Designing a minibinder against an Mrr-like restriction system protein

A tryptophan projects from a helix of the target, on a surface it shares with several arginines and lysines. The target is an Mrr-like N-terminal domain-containing restriction system protein from Mycobacteriales, possibly just one domain of it. Every structure and binding outcome here is computed, and none is measured.

Target sequence: MPVWSGFLKPVLEVLADGKVWKRRELLEAVCNHVGLTDEQRLEPLSSGESRAENRVGWAVSALYKAELVEKPQRAAYRLNDAGRQFLDQHPNGISEKTLKTLPVYQAYVA

The starting binder, 63 residues long: MTDEELDEFLEFAGIDEDDFDFVIARALGTPSDDLTNDERFEIAAENMPDFWPFYEAWRAARA

Backbone model:
């Protein structure tokens, strides 16, 4: 199963249809998009939370703080123009190092 | 704590879920791959000055 930053590009790819996605539906769609097995998707953390959805959630939050995703409503997400350009500019993958090239993201993690 | 309970708390407290994540990520220096909701709460309690009053009010409202 990918680490949290391994979901950065998959999140953008799911949002690339331009629709507004509710957070829970987005997390599930990203897990499906990556092709996680039913076992991986159901794997719990020690308190019972989904490990996979926890990692996807971190990726979503990072993309929002990087201003690549917008929130038209609480817990609802849509790809913005910067996010679409960022996705197109990184066809081979996106990592946290890739996000750290963005000054706005660097400011939040510093 | 379940993901549903965390969402209910954040909505009750008026805390944006992505802002909550980044209070925690800043405290740790990075997002964590396997952080549980209970661990998130403990970190938030140390890093948000009004966290415990909101949490106690939320628990009281649920009882």

That tryptophan is the target's W58, which lies against the binder's second helix and the following loop. Each trial makes one or more substitutions in the best binder so far, the incumbent, and is compared with it.

What happens in trial 1, with E to Q at position 11 and D to S at position 16? E11, in the binder's first helix, grazes the target's R74, and the loop residue D16 forms a salt bridge with the target's K71.

Result: The variant comes out far behind in the prediction, with no reliable binding arrangement. Removing negative charge near basic residues may be responsible, but the two substitutions cannot be judged separately.

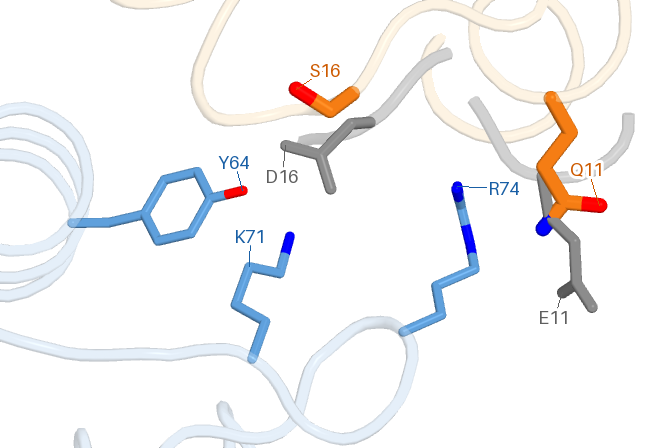
Positions 11 (E to Q) and 16 (D to S) near the target's Y64, K71 and R74, with old side chains gray, new ones orange and target residues blue. Only one of the repeated predictions is pictured each time, with dashes for its possible hydrogen bonds; the description keeps to bonds found in a majority of the models.

How does S to G at position 32 fare in trial 2? This loop serine hydrogen-bonds through its backbone to the target's W58.

Result: Predicted affinity increases, and G32 joins the incumbent. It only brushes the target's W4 and W58, while the binder's D33 takes over the backbone bond to W58 and loses some other contacts. Glycine's flexibility may let the loop settle more comfortably.

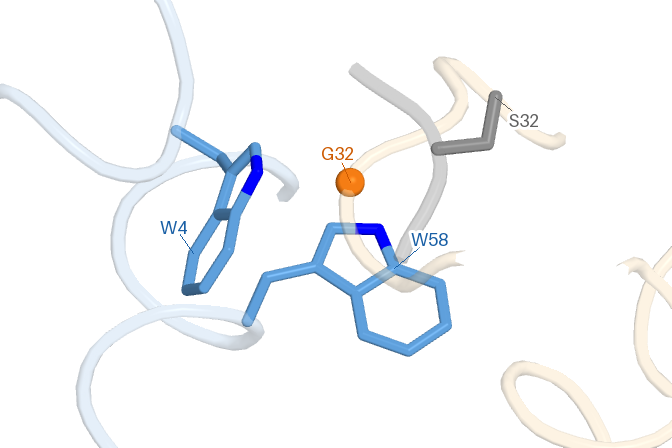
S to G at position 32, beside the target's W4 and W58.

What does trial 3 do with D to I at position 19? This second-helix aspartate forms a salt bridge with the target's K65.

Result: The substitution is predicted to impair binding severely, leaving no trustworthy placement. Losing the charge pair probably contributes, and a branched, oily side chain may also suit this polar spot poorly.

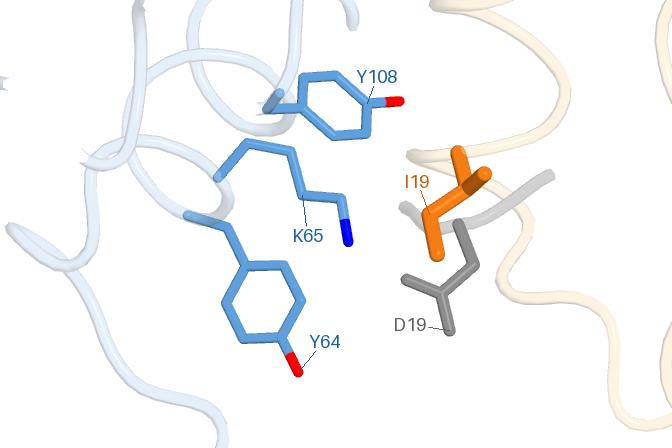
D to I at position 19, with the target's Y64, K65 and Y108.

What follows in trial 4 from L to W at position 10 and N to K at position 37? First-helix L10 lightly touches the target's R74, while third-helix N37 rests against the target's E49 and hydrogen-bonds to it.

Result: The pair is computed to be strongly unfavorable, and the complex cannot be modelled with confidence. Added bulk or disrupted hydrogen bonding could be the cause.

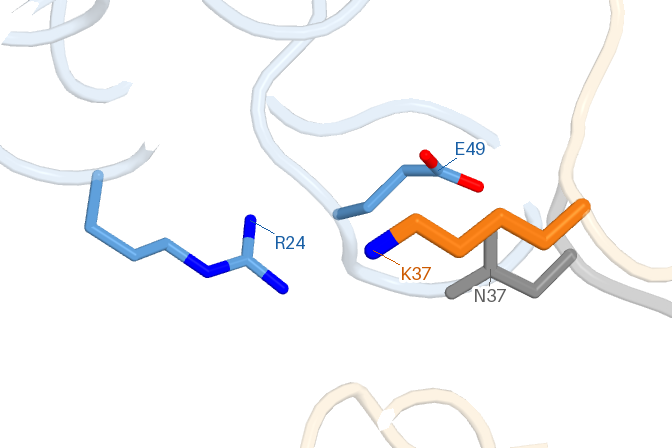
N to K at position 37, near the target's R24 and E49.

Where does trial 5 lead, with D to N at position 18 and F to E at position 22, both in the second helix? D18 forms salt bridges with the target's R23 and K71, hydrogen-bonds to its S61 and Y77, and touches its Y64. F22 lies against the target's S61, A62, K65 and Y105.

Result: This design comes out ahead in the prediction, and both substitutions are kept. N18 gives up the salt bridges but hydrogen-bonds to the target's S61, K71 and Y77. E22 pairs with the target's K65 and touches its Y108. That new charge pair may outweigh the losses, though neither substitution is isolated.

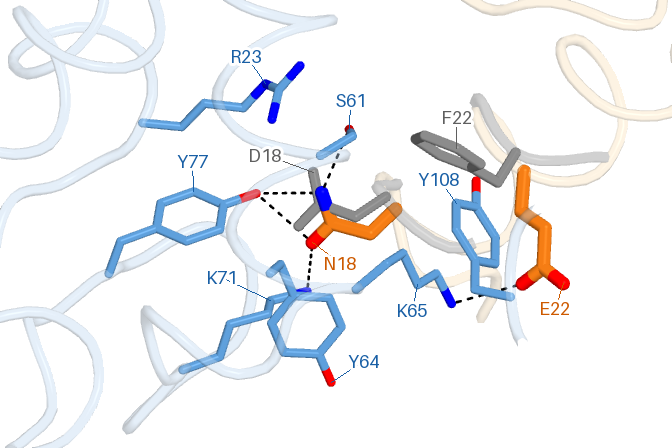
D to N at position 18 and F to E at position 22, among the target's R23, S61, K65, K71, Y77 and Y108.

What is the effect of D to R at position 21 in trial 6? This second-helix aspartate pairs with the target's R23, hydrogen-bonds to its S61 and touches its W58.

Result: Predicted affinity decreases. R21 still lies along the target's W58 and S61 but brings positive charge close to its R23, and the binder's E17 and N18 lose contacts. The charge reversal may unsettle these neighbors in this particular design.

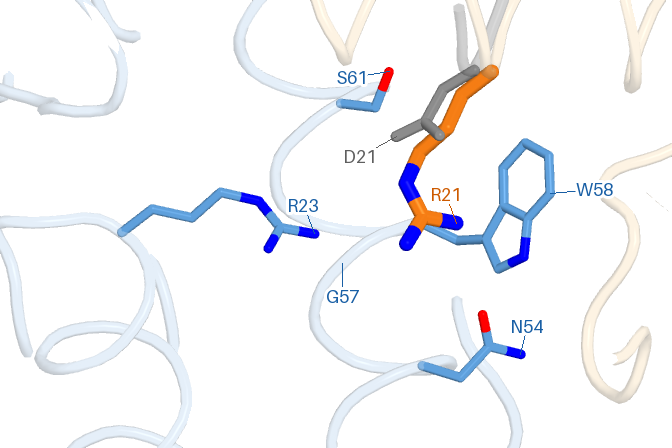
D to R at position 21, near the target's R23, W58 and S61.

How does trial 7 turn out, with E to D at position 4, D to Q at position 33 and R to M at position 40? First-helix E4 has no lasting target contact. The backbone of loop residue D33 bonds to the target's N54 and W58, both of which third-helix R40 skims.

Result: The combination is predicted to improve binding, and all three carry forward. D4 forms a salt bridge with the target's R24. Q33 fits against the target's V3, W4 and R55 and bonds to the W4 backbone, while M40 grazes its W58. Any of these could help, as could removing an arginine that faces a basic surface.

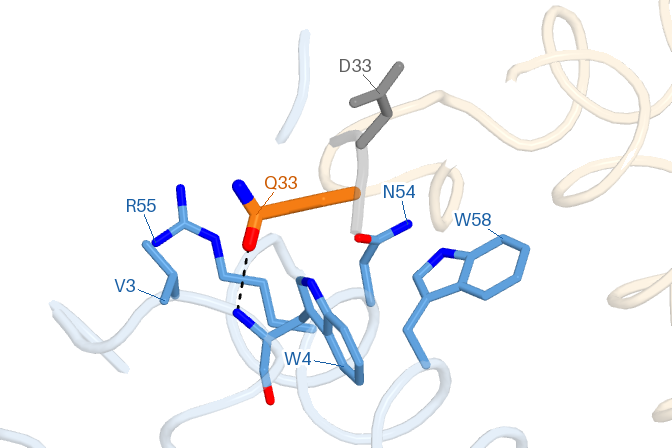
D to Q at position 33, with the target's V3, W4, N54, R55 and W58.

What comes of I to M at position 15 and R to W at position 26 in trial 8? Loop residue I15 bonds through its backbone to the target's R74, and second-helix R26 bonds to the backbone of the target's Y108.

Result: The variant comes out behind in the prediction. M15 keeps the backbone bond, whereas W26 finds no stable contact. The lost bond to the target's Y108 is a plausible cause, although methionine may contribute.

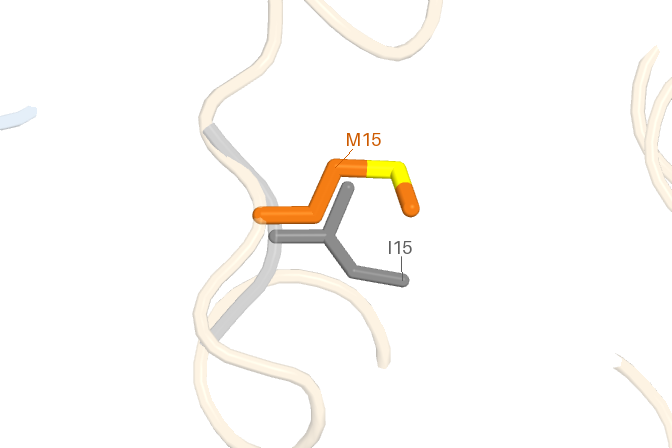
I to M at position 15, with no target residue close enough to be drawn.

What about trial 9, with N to D at position 18 and F to K at position 54? N18 hydrogen-bonds to the target's S61, K71 and Y77, while F54, in the binder's fourth helix, makes no persistent target contact.

Result: The pair is computed to be favorable and enters the incumbent. D18 regains its salt bridges with the target's R23 and K71, and the binder's E17 and D21 recover theirs with the target's R74 and R23, respectively. The restored network seems the likelier explanation, though K54, still away from the target, could act indirectly.

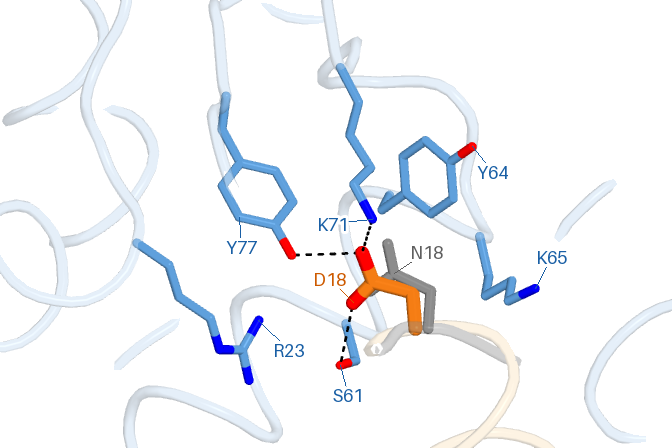
N to D at position 18, among the target's R23, S61, Y64, K71 and Y77.

What does A to Q at position 25 bring in trial 10? This second-helix alanine is only in glancing contact with the target's W58 and Y108.

Result: Predicted affinity increases, and Q25 is retained. It rests against the target's Y108, a contact the binder's R26 gives up. The longer side chain probably covers the ring better than alanine can.

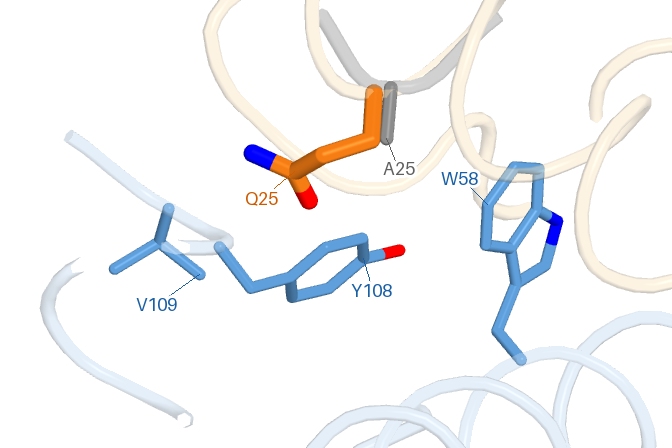
A to Q at position 25, beside the target's W58, Y108 and V109.

How does D to R at position 21 behave on the present incumbent, in trial 11? D21 again pairs with the target's R23 and contacts its W58 and S61.

Result: Predicted binding is essentially unchanged, so D21 stays. R21 still approaches the like-charged R23 of the target, but its neighbors keep their contacts. The restored D18 may cushion the reversal, which would make its cost depend on context.

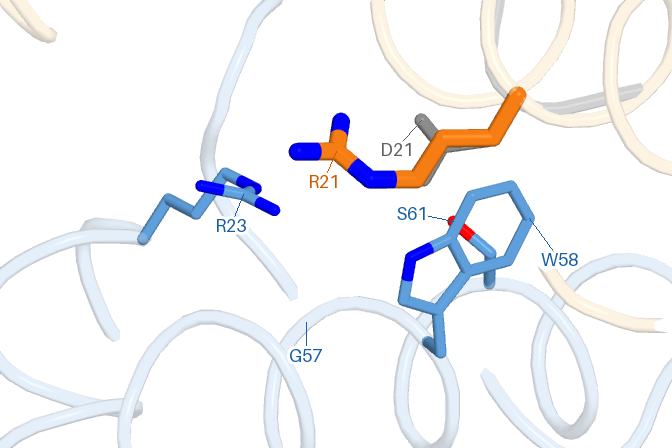
D to R at position 21, with the target's R23, G57, W58 and S61.

What happens with E to W at position 22 in trial 12? E22 forms a salt bridge with the target's K65 and lies against its Y108.

Result: Predicted affinity decreases sharply. W22 touches the target's K65, Y108 and V109 but cannot form the salt bridge. Together with trial 5, this suggests that charge matters more here than aromatic surface.

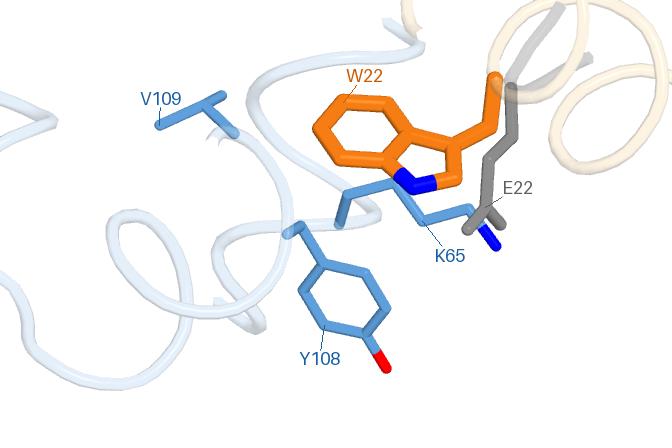
E to W at position 22, near the target's K65, Y108 and V109.

Where does trial 13 land, with D to Y at position 3, E to Q at position 17 and E to W at position 22? First-helix D3 bonds through its backbone to the target's R24 and sits near its like-charged E53. Second-helix E17 pairs with the target's K71 and R74, bonds to its A75 and Y77, and touches its R23. E22 pairs with the target's K65.

Result: The design comes out far behind in the prediction. Y3 meets the target's R24, E49 and S50, but Q17 touches only its R23, and W22 only its Y108. Lost salt bridges probably matter, but W22 alone carries a large predicted penalty, so the other substitutions are hard to judge.

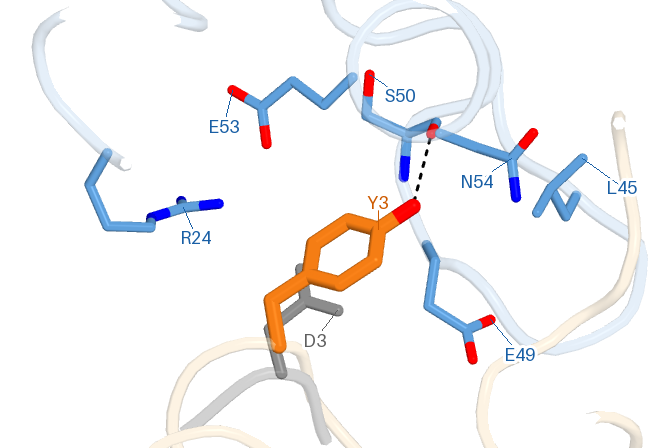
D to Y at position 3, near the target's R24, E49, S50 and E53.

What does trial 14 show for I to V at position 15? I15 holds the target's R74 through a backbone hydrogen bond.

Result: The substitution is computed to be about neutral, and I15 remains. Valine keeps the bond, as methionine does, so this contact seems indifferent to the side chain.

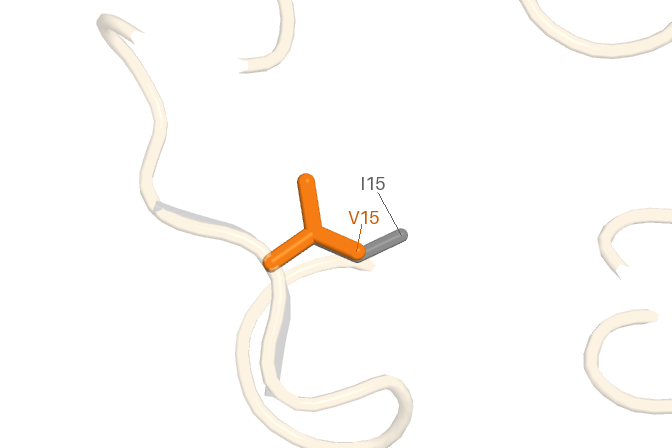
I to V at position 15, where no target residue is near enough to be shown.

How does trial 15 fare, with E to D at positions 11 and 17 and D to G at position 19? E11 leans on the target's R74, E17 links its K71, R74, A75 and Y77, and D19 pairs with its K65.

Result: The set is predicted to impair binding. D11 gains a salt bridge with the target's R74, and D17 pairs with its R23 and K71 but loses the hydrogen bonds. G19 loses contact. Shorter reach at 17 or the missing charge at 19 could be responsible.

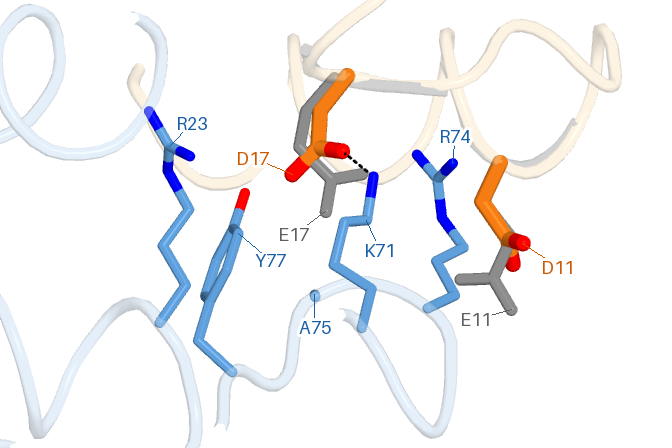
E to D at positions 11 and 17, among the target's R23, K71, R74, A75 and Y77.

What follows in trial 16 from E to D at position 17 and Q to V at position 33? E17 has the same network, and Q33 touches the target's V3, W4 and R55 and bonds to the W4 backbone.

Result: The pair is computed to be unfavorable. D17 touches only the target's R23. V33 stays against the target's W4 and R55 but loses the hydrogen bond. Both side chains may be too short, and valine also lacks a polar tip.

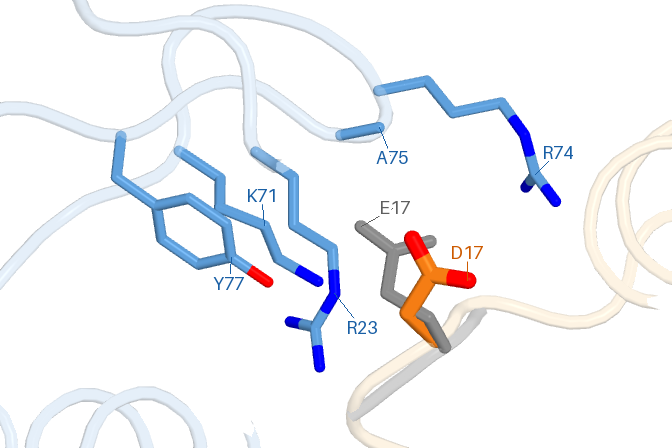
E to D at position 17, with the target's R23, K71, R74, A75 and Y77.

The best design overall is the incumbent from trial 10, which comes out far ahead of the start in the prediction and has a confidently modelled interface. It carries D4, E22, Q25, G32, Q33, M40 and K54, with position 18 back at aspartate.

Its sequence: MTDDELDEFLEFAGIDEDDFDEVIQRALGTPGQDLTNDEMFEIAAENMPDFWPKYEAWRAARA

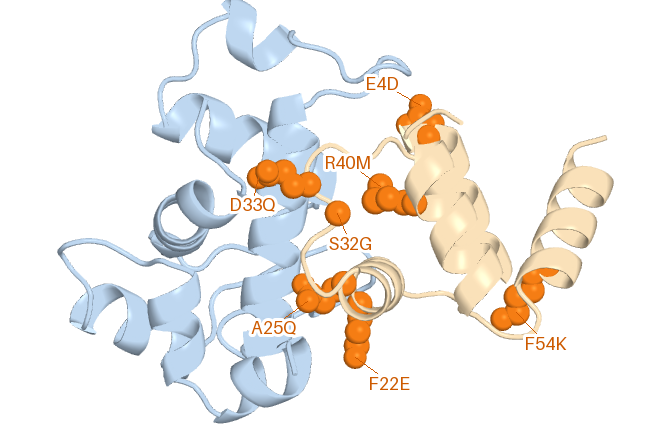
The whole final complex, with the target pale blue, the binder pale orange and side chains that differ from the start as orange spheres.

The predictions favor a binder that meets this target's basic residues with acids, chiefly along the second helix. Glutamate at 17 and aspartate at 18 engage the target's R23, K71, R74 and Y77, while aspartate at 19 and glutamate at 22 pair with its K65. The binder's D16 adds a salt bridge to the target's K71, and its D4 and D7 pair with the target's R24. Aspartate suits position 21, though its advantage depends on context.

Around the target's aromatic residues, the predictions favor glutamine at 25 against Y108 and glycine at 32 near W4 and W58. Glutamine at 33 also fits, though it is never tested alone, and position 15 accepts isoleucine or valine. The clearest things to avoid are isoleucine at 19 and tryptophan at 22, each a hydrophobic replacement for an acid. Shortening or neutralizing the binder's E17 also looks risky, although that evidence comes only from combined substitutions.